The starting design is a 124-residue nanobody (VHH) modelled against acylphosphatase from Methylobacterium, where it sits across a helix and the neighbouring loops and strand.

Target sequence: MFGRKSSQNHLLVESSRVSGHEIAPVRARGPERSVSLDTIRTVDVVIRGRVQGVGYRYWTSREAERRGLNGHVRNRADGGVEARFSGASEAVAAMLDACRLGPAGAAVSSVEAIDAADPPDAGFRILRD

Starting nanobody: QVQLQESGGGLVQAGGSLRLSCATSTHTSEPIDMAWFRQAPGKEREFVAVLIRRGDQTDYANSVKNRFTISRDNAKNTVYLQMNSLKPEDTAVYYCAAPTFPSSFGGGPNSANWGQGTQVTVSS

Modelled complex:
Amino acid sequence: MFGRKSSQNHLLVESSRVSGHEIAPVRARGPERSVSLDTIRTVDVVIRGRVQGVGYRYWTSREAERRGLNGHVRNRADGGVEARFSGASEAVAAMLDACRLGPAGAAVSSVEAIDAADPPDAGFRILRD
Amino acid sequence: QVQLQESGGGLVQAGGSLRLSCATSTHTSEPIDMAWFRQAPGKEREFVAVLIRRGDQTDYANSVKNRFTISRDNAKNTVYLQMNSLKPEDTAVYYCAAPTFPSSFGGGPNSANWGQGTQVTVSS
Repeated sequence: MFGRKSSQNHLLVESSRVSGHEIAPVRARGPERSVSLDTIRTVDVVIRGRVQGVGYRYWTSREAERRGLNGHVRNRADGGVEARFSGASEAVAAMLDACRLGPAGAAVSSVEAIDAADPPDAGFRILRD
Repeated sequence: QVQLQESGGGLVQAGGSLRLSCATSTHTSEPIDMAWFRQAPGKEREFVAVLIRRGDQTDYANSVKNRFTISRDNAKNTVYLQMNSLKPEDTAVYYCAAPTFPSSFGGGPNSANWGQGTQVTVSS
């Protein structure tokens, strides 16, 4: 088997770095370093407290979009809010931290997150009851 | 900076309807998020409804869901709150608001631009 596909003779695909433009993905080659920041993380989240009727879903959607996250947010029948966030692991972690505060008028008592395997479609949506 | 002007408030009997309007006095080609809040005497201002951009998504407080509808006429730069099946508990000053980016009503000073308010009074 010639040229183990992953390790050598591949044409270098170099993402260009330009001011003001999104950079195309860079193909990593054979380094020992893991690039965990490029890993997509998806979480299912349950948020509890005084979190319905205070604009929490709107706040969540705008915060998630600002952080480049895909997913959704919806009210739960039990009075909580549930969400799915998917994107860069750092952005997911920061989003979970932000959810502990929420918008003015919210009083968050807990944020529980569980890793999930299936990323959602692109975009972030508010789901109606 | 956007300037907001509410209108359409008044006195109405329980079970009745009103439509509030919120016009921008500054024209812009890009639609902004718009919301309604209300404040009853002795209470904190509370969220009522929000409309994202051109009306792509809307959301409501539980207390008004299925009775109130937020909508936008993009040609007139005007957002509406249609209030049906009104109850005495809906009595309040209603404010329209545009969030300042990126706070999105997250609290703190200057988290939104607010109108001056319009009184809605629902009698039994």

All structures and binding outcomes here are predictions drawn from a modelled interface, not measurements. Numbering is sequential along each chain and follows no antibody scheme.

Target Tyr58, on the helix, is surrounded by binder Asp33 (CDR1), Val50 and Ile52 (CDR2) and Phe105 (CDR3). Salt bridges join binder Asp33, Arg53, Asp59 and Lys65 to target Arg62, Glu65, Arg57 and Asp129, respectively. Binder Gln57 hydrogen-bonds to the backbone of target Ile126, and framework Phe47 rests on target Val54 and Gly55. Each step modifies the template, the best design so far, which is initially this nanobody.

## Step 1: Asp33Gln and Phe105Trp

With Asp33Gln and Phe105Trp, predicted affinity falls sharply. In the template, both binder residues lie against target Tyr58, and Asp33 also hydrogen-bonds to it and pairs with target Arg62. The variant cannot be placed reliably. Either the lost charge or the larger ring could be responsible.

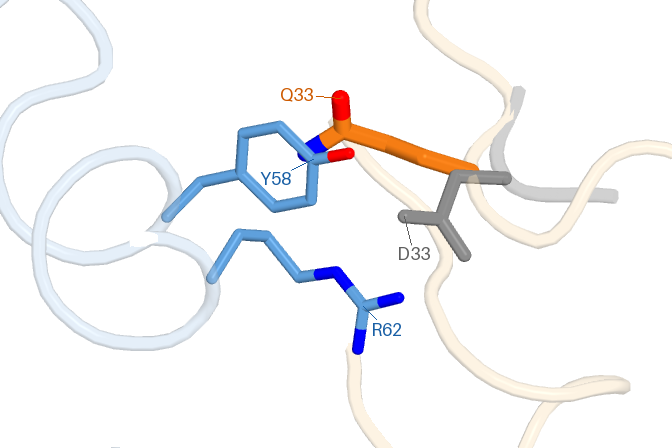
Asp33Gln overlaid on the template pose near target Tyr58 and Arg62, with the old side chain gray, the new one orange and target residues blue. These views use one predicted model apiece and draw its polar contacts as dashes; the text follows the consensus of the predictions, so the two can differ.

## Step 2: Asp59Gly and Phe101Leu

Asp59Gly in CDR2 and Phe101Leu in CDR3 bring a large fall in predicted affinity, leaving the binding mode uncertain. Binder Asp59 pairs with target Arg57 and rests against target Ile126, side-chain contacts that glycine cannot supply. Binder Phe101 has no stable contact, making it the less likely cause.

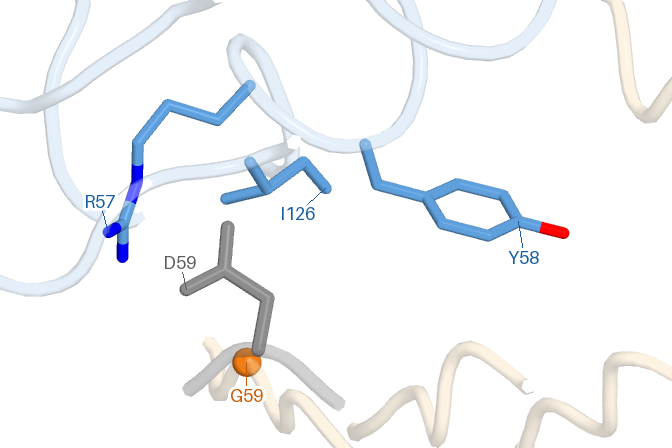
Asp59Gly beside target Arg57, Tyr58 and Ile126.

## Step 3: Ile52Met and Asp59Gly

Predicted affinity falls steeply when Ile52Met accompanies Asp59Gly. No dependable complex emerges. Flexible methionine may fit target Tyr58 less well than branched isoleucine, but the feature shared with step 2 is the missing carboxylate opposite target Arg57.

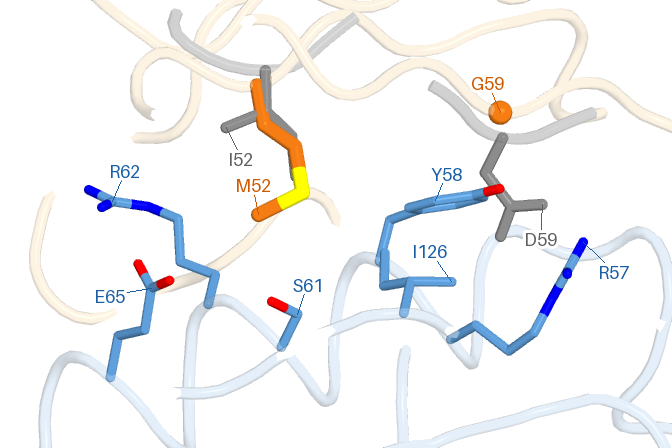
Ile52Met and Asp59Gly with target residues including Arg57, Tyr58 and Arg62.

## Step 4: Asp59Thr and Ser104Arg

Combining Asp59Thr with Ser104Arg in CDR3 makes predicted affinity fall far below the template's. The pose is unresolved. Threonine is polar but cannot form the salt bridge to target Arg57. Binder Ser104 only grazes target Tyr58, Trp59 and Arg62, and an arginine there may meet both crowding and like charge.

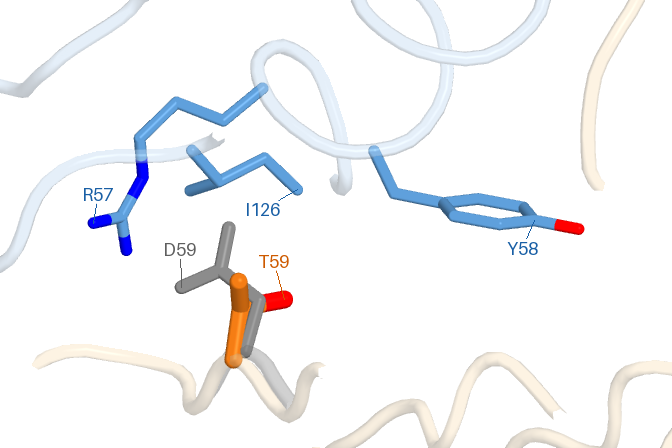
Asp59Thr near target Arg57, Tyr58 and Ile126.

## Step 5: Asp33Gln and Asp59Tyr

The pair Asp33Gln and Asp59Tyr causes a steep fall in predicted affinity. It removes the acidic partners of target Arg62 and Arg57 together, and the nanobody finds no convincing placement. Neutral hydrogen-bonding groups appear to be poor substitutes, although the two effects cannot be separated.

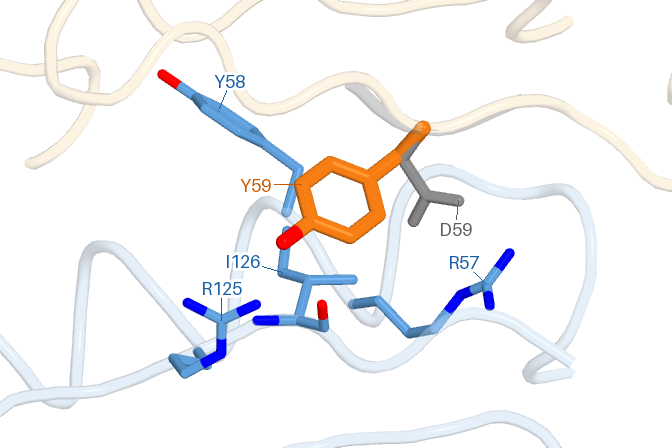
Asp59Tyr overlaid on the template pose, with target Arg57, Tyr58, Arg125 and Ile126.

## Step 6: Phe105Ser and Gly106Leu

After Phe105Ser and Gly106Leu in CDR3, predicted affinity falls greatly. Serine lacks the ring that binder Phe105 sets against target Tyr58. Leucine adds bulk where binder Gly106 skims target Trp59 and the Gly102–Ala104 loop, perhaps disturbing the backbone hydrogen bond from binder Phe105 to target Ala104. The variant's model is too uncertain to confirm this.

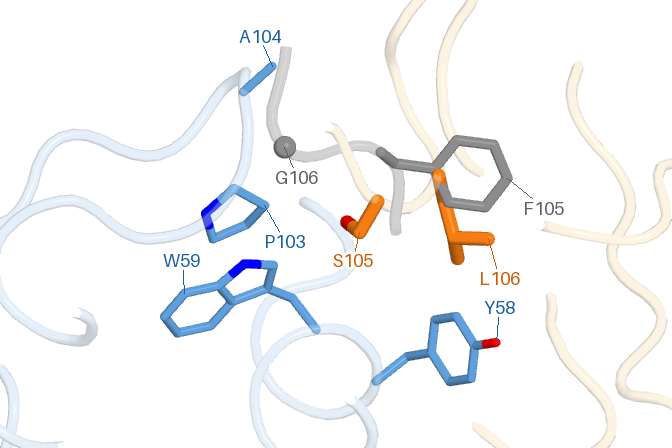
Phe105Ser and Gly106Leu beside target Tyr58, Trp59, Pro103 and Ala104.

## Step 7: Val50Ile and Ser104Arg

Val50Ile with Ser104Arg produces a large fall in predicted affinity, with no settled pose. Binder Val50 already touches target Tyr58, so an extra carbon may crowd it. The new arginine, shared with step 4, could also be repelled by target Arg62. The starting design remains the template.

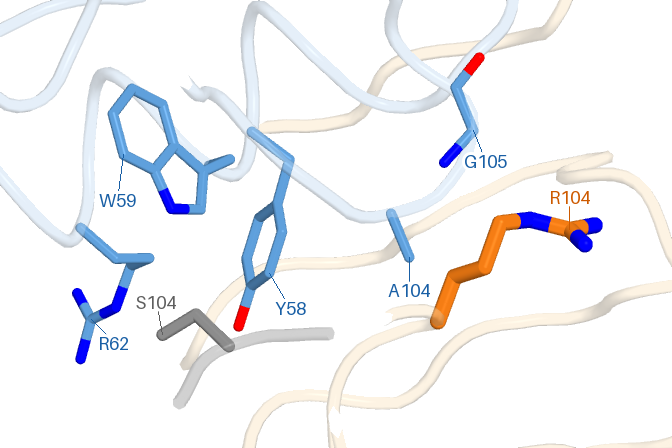
Ser104Arg overlaid on the template pose, near target Tyr58, Trp59 and Arg62.

## Step 8: Ile32Tyr and Gly107Phe

With Ile32Tyr in CDR1 and Gly107Phe in CDR3, predicted affinity rises. Binder Gly107 only brushes target Ala104, whereas the new phenyl ring lies against target Tyr58. Binder position 32 has no lasting contact before or after, so added aromatic packing is the likelier explanation, though it is not isolated.

Elsewhere, binder Pro99 meets target Tyr58, and the backbones of binder Phe47 and Tyr60 hydrogen-bond to target Gly53 and Arg57. Hydrogen bonds from binder Asn62 to target Gln52 and from binder Phe105 to target Ala104 disappear. Both replacements enter the template.

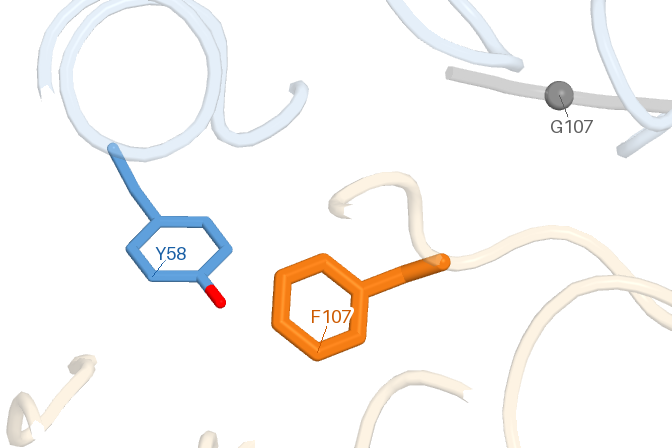
Gly107Phe and target Tyr58, with the earlier binder overlaid on the new pose.

## Step 9: Gly106Arg and Phe107Ser

Predicted affinity falls sharply with Gly106Arg and Phe107Ser. Serine gives up the ring contact with target Tyr58 and scarcely reaches target Ala104, while arginine merely grazes target Trp59. The nanobody shifts, separating its Phe47 from target Gly53 and its Phe105 from target Arg62. This is consistent with a useful role for the ring at binder position 107.

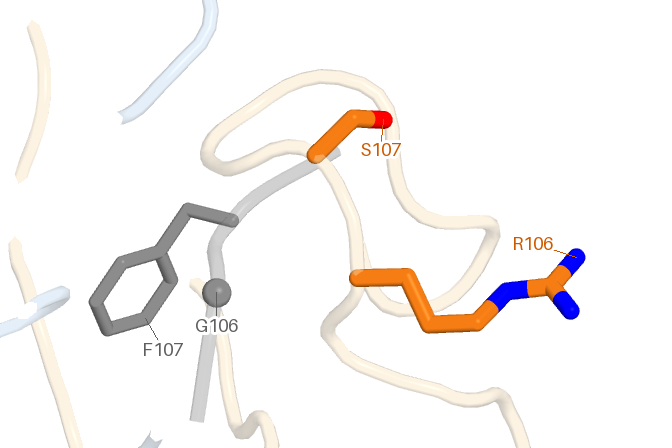
Gly106Arg and Phe107Ser, with the earlier binder overlaid on the new pose.

## Step 10: Arg53Trp and Pro109Asp

Arg53Trp in CDR2 and Pro109Asp in CDR3 lead to a steep fall in predicted affinity. Tryptophan removes a positive charge near target Arg62, but forfeits the salt bridge to target Glu65 and finds no stable contact in the shifted pose. Binder position 109 stays off the interface, so any effect there is probably indirect, perhaps through loop shape.

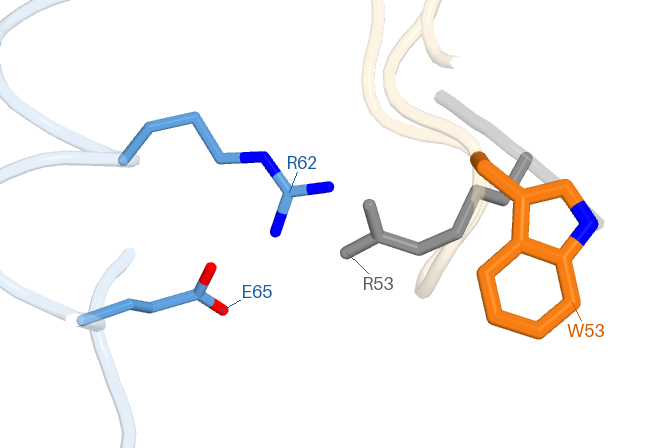
Arg53Trp with target Arg62 and Glu65.

## Step 11: Ile52Val and Pro109Gly

When Ile52Val is paired with Pro109Gly, predicted affinity falls greatly. The shorter valine keeps contact with target Tyr58 but not Arg62, and glycine just brushes target Ala104. As the pose moves, binder Pro99 and Phe105 leave target Tyr58, and binder Arg53 loses its salt bridge. Exchanging rigid proline for glycine may loosen CDR3.

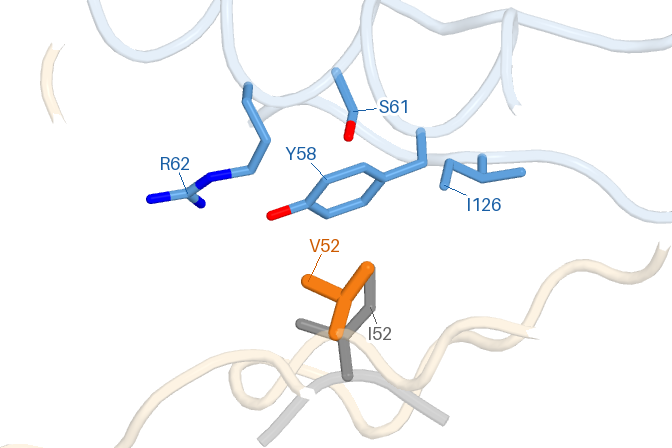
Ile52Val among target Tyr58, Ser61, Arg62 and Ile126.

## Step 12: Asp33Glu and Pro99Ile

Asp33Glu together with Pro99Ile in CDR3 gives a large fall in predicted affinity, and the complex is poorly defined. Both original residues touch target Tyr58. Glutamate keeps the charge but is longer, which may spoil the simultaneous bonding to target Tyr58 and Arg62. Isoleucine could also alter the loop.

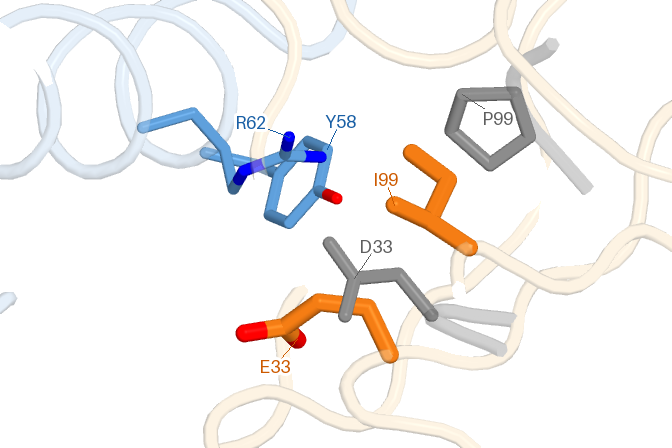
Asp33Glu and Pro99Ile beside target Tyr58 and Arg62.

## Step 13: Asp33His and Ser111Asn

Predicted affinity falls steeply on introducing Asp33His and Ser111Asn. No trustworthy pose results. Binder Ser111, in CDR3, makes no persistent contact, so suspicion rests on histidine, which is bulkier than aspartate and offers target Arg62 no negative charge. The template is still that of step 8.

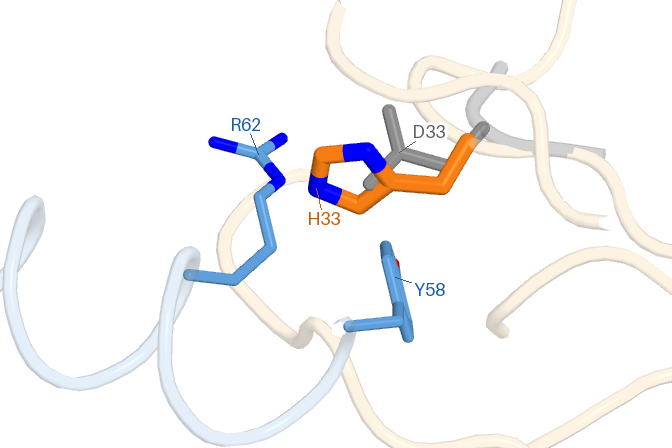
Asp33His overlaid on the template pose, with target Tyr58 and Arg62.

## Step 14: Ile52Val and Pro99Ile

When Ile52Val and Pro99Ile are combined, predicted affinity rises. Their own contacts do not explain this: valine keeps target Tyr58 but loses Arg62, and isoleucine touches that tyrosine less than proline does. The pose shifts, however, and binder Asp59 settles against target Arg57 and hydrogen-bonds to the backbone of target Arg57 and Tyr58. These gains may outweigh the lost links from binder Phe47 (its backbone hydrogen bond), Arg53 and Asp59 to target Gly53, Glu65 and Ile126, respectively.

Both replacements are carried forward. Their acceptance points to Pro109Gly and Asp33Glu as the liabilities in steps 11 and 12, unless the present pair works only in combination.

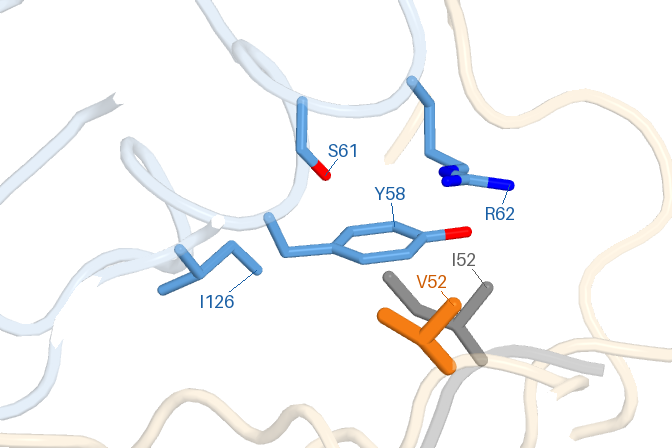
Ile52Val with target Tyr58, Ser61, Arg62 and Ile126.

## Step 15: Phe105Met and Phe107Trp

With Phe105Met and Phe107Trp, predicted affinity falls sharply. In the template, both phenylalanines lie on target Pro103, and binder Phe105 again has its backbone hydrogen bond to target Ala104. Methionine touches target Tyr58 and Trp59 but loses that bond, while tryptophan forms its own to target Ala104. Neither covers target Pro103, suggesting that ring packing on this proline matters. Binder Ser103 also loses a hydrogen bond to target Glu63.

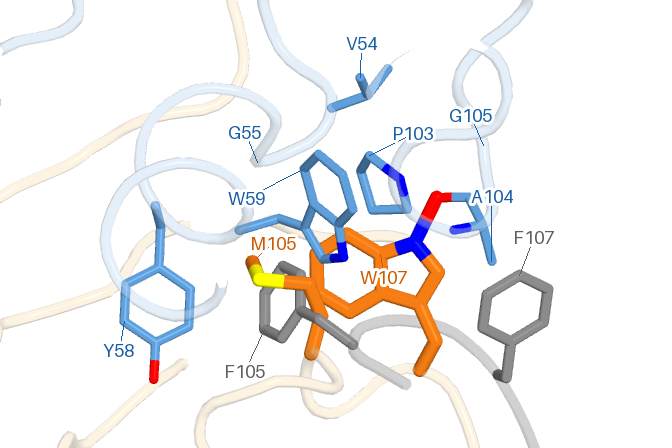
Phe105Met and Phe107Trp near target Tyr58, Trp59, Pro103 and Ala104.

## Step 16: Gln57Val and Phe105Met

Gln57Val in CDR2, combined with Phe105Met, brings a large fall in predicted affinity. Valine still touches target Ile126, but cannot hydrogen-bond to its backbone and loses target Arg125. Methionine holds no stable contact. Binder Ile99 and Phe107 reach target Tyr58 in the altered pose, but binder Asp59 loses its hydrogen bonds to the helix backbone. Phe105Met, shared with step 15, is a plausible contributor.

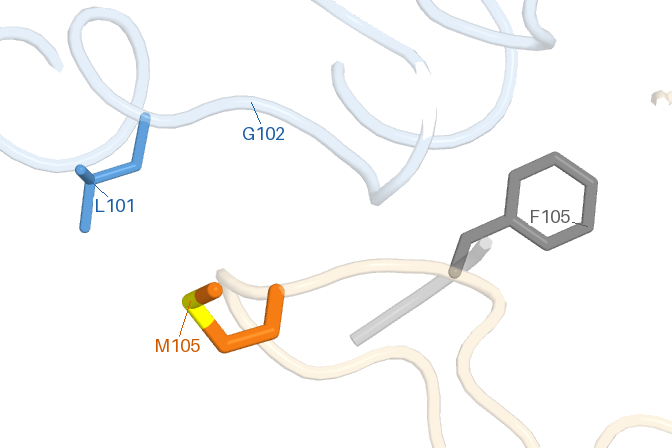
Phe105Met near target Leu101 and Gly102, with the earlier binder overlaid on the new pose.

## Step 17: Ile99Trp and Phe107Leu

After Ile99Trp and Phe107Leu, predicted affinity falls far below the template's, and the placement becomes unreliable. Tryptophan may be too large where binder Ile99 skims target Tyr58. Leucine stays hydrophobic but lacks the flat face that binder Phe107 presents to target Pro103 and Ala104.

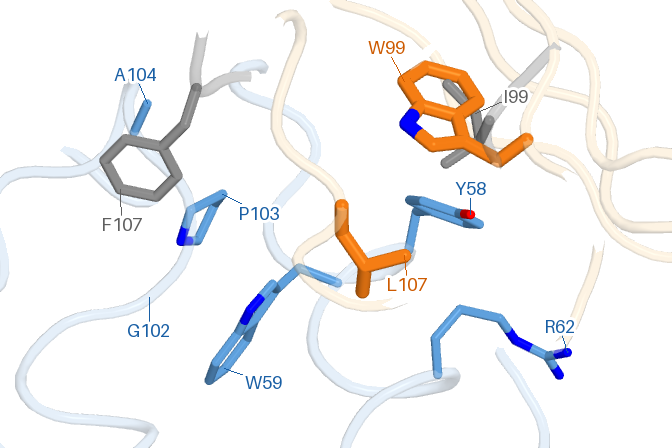
Ile99Trp and Phe107Leu overlaid on the template pose, near target Tyr58, Trp59, Pro103 and Ala104.

## Step 18: Gln57Asp and Gly108Thr

Predicted affinity rises with Gln57Asp and Gly108Thr. Aspartate preserves glutamine's packing against target Arg125 and Ile126 and its hydrogen bond to the latter's backbone, and adds a salt bridge to that arginine. Binder position 108, in CDR3, has no stable contact in either form. The new charge pair is therefore the probable cause, though untested alone. Both replacements are kept.

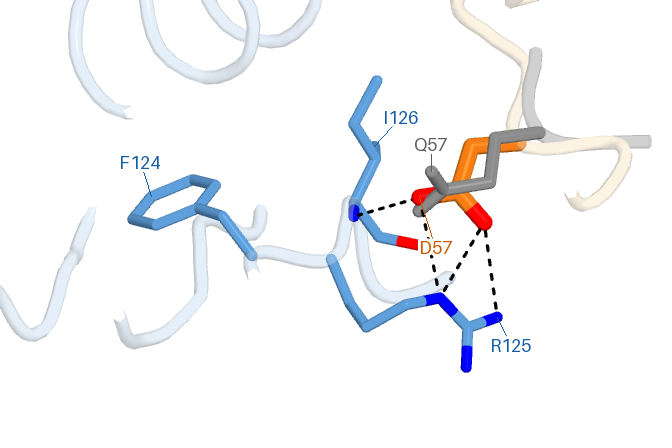
Gln57Asp beside target Phe124, Arg125 and Ile126.

## The resulting design

The best design is that of step 18, carrying Ile32Tyr, Ile52Val, Gln57Asp, Pro99Ile, Gly107Phe and Gly108Thr. Its interface is modelled with confidence, and its predicted affinity is far above the starting design's.

Final nanobody: QVQLQESGGGLVQAGGSLRLSCATSTHTSEPYDMAWFRQAPGKEREFVAVLVRRGDDTDYANSVKNRFTISRDNAKNTVYLQMNSLKPEDTAVYYCAAITFPSSFGFTPNSANWGQGTQVTVSS

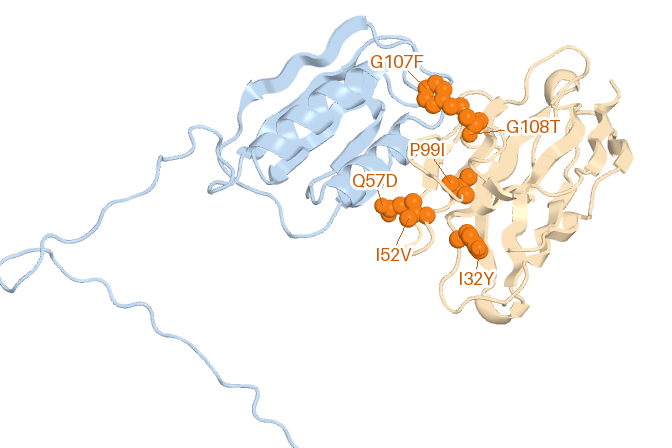
The final complex, with the target pale blue, the binder pale orange and side chains that differ from the start as orange spheres.

## What the target favors

The predictions favor short acidic side chains opposite the target's arginines: binder Asp33 for Arg62, Asp59 for Arg57 and Asp57 for Arg125. Each also makes hydrogen bonds nearby, so geometry probably matters alongside charge. They also favor compact hydrophobic residues at binder positions 50 and 52 against target Tyr58, and phenylalanines at 105 and 107 over the target's Pro103–Ala104 loop. Binder Phe47 covers target Gly53–Gly55, while binder Ser103 hydrogen-bonds to target Trp59, Glu63 and Arg66.

Because every replacement comes paired with another, the cautions are inferences. In the binder, the predictions argue against replacing Asp33 (even with glutamate), Asp59, Phe105 or Pro109, exchanging Phe107 for a smaller or larger residue, and putting arginine at position 104 or bulk at position 106.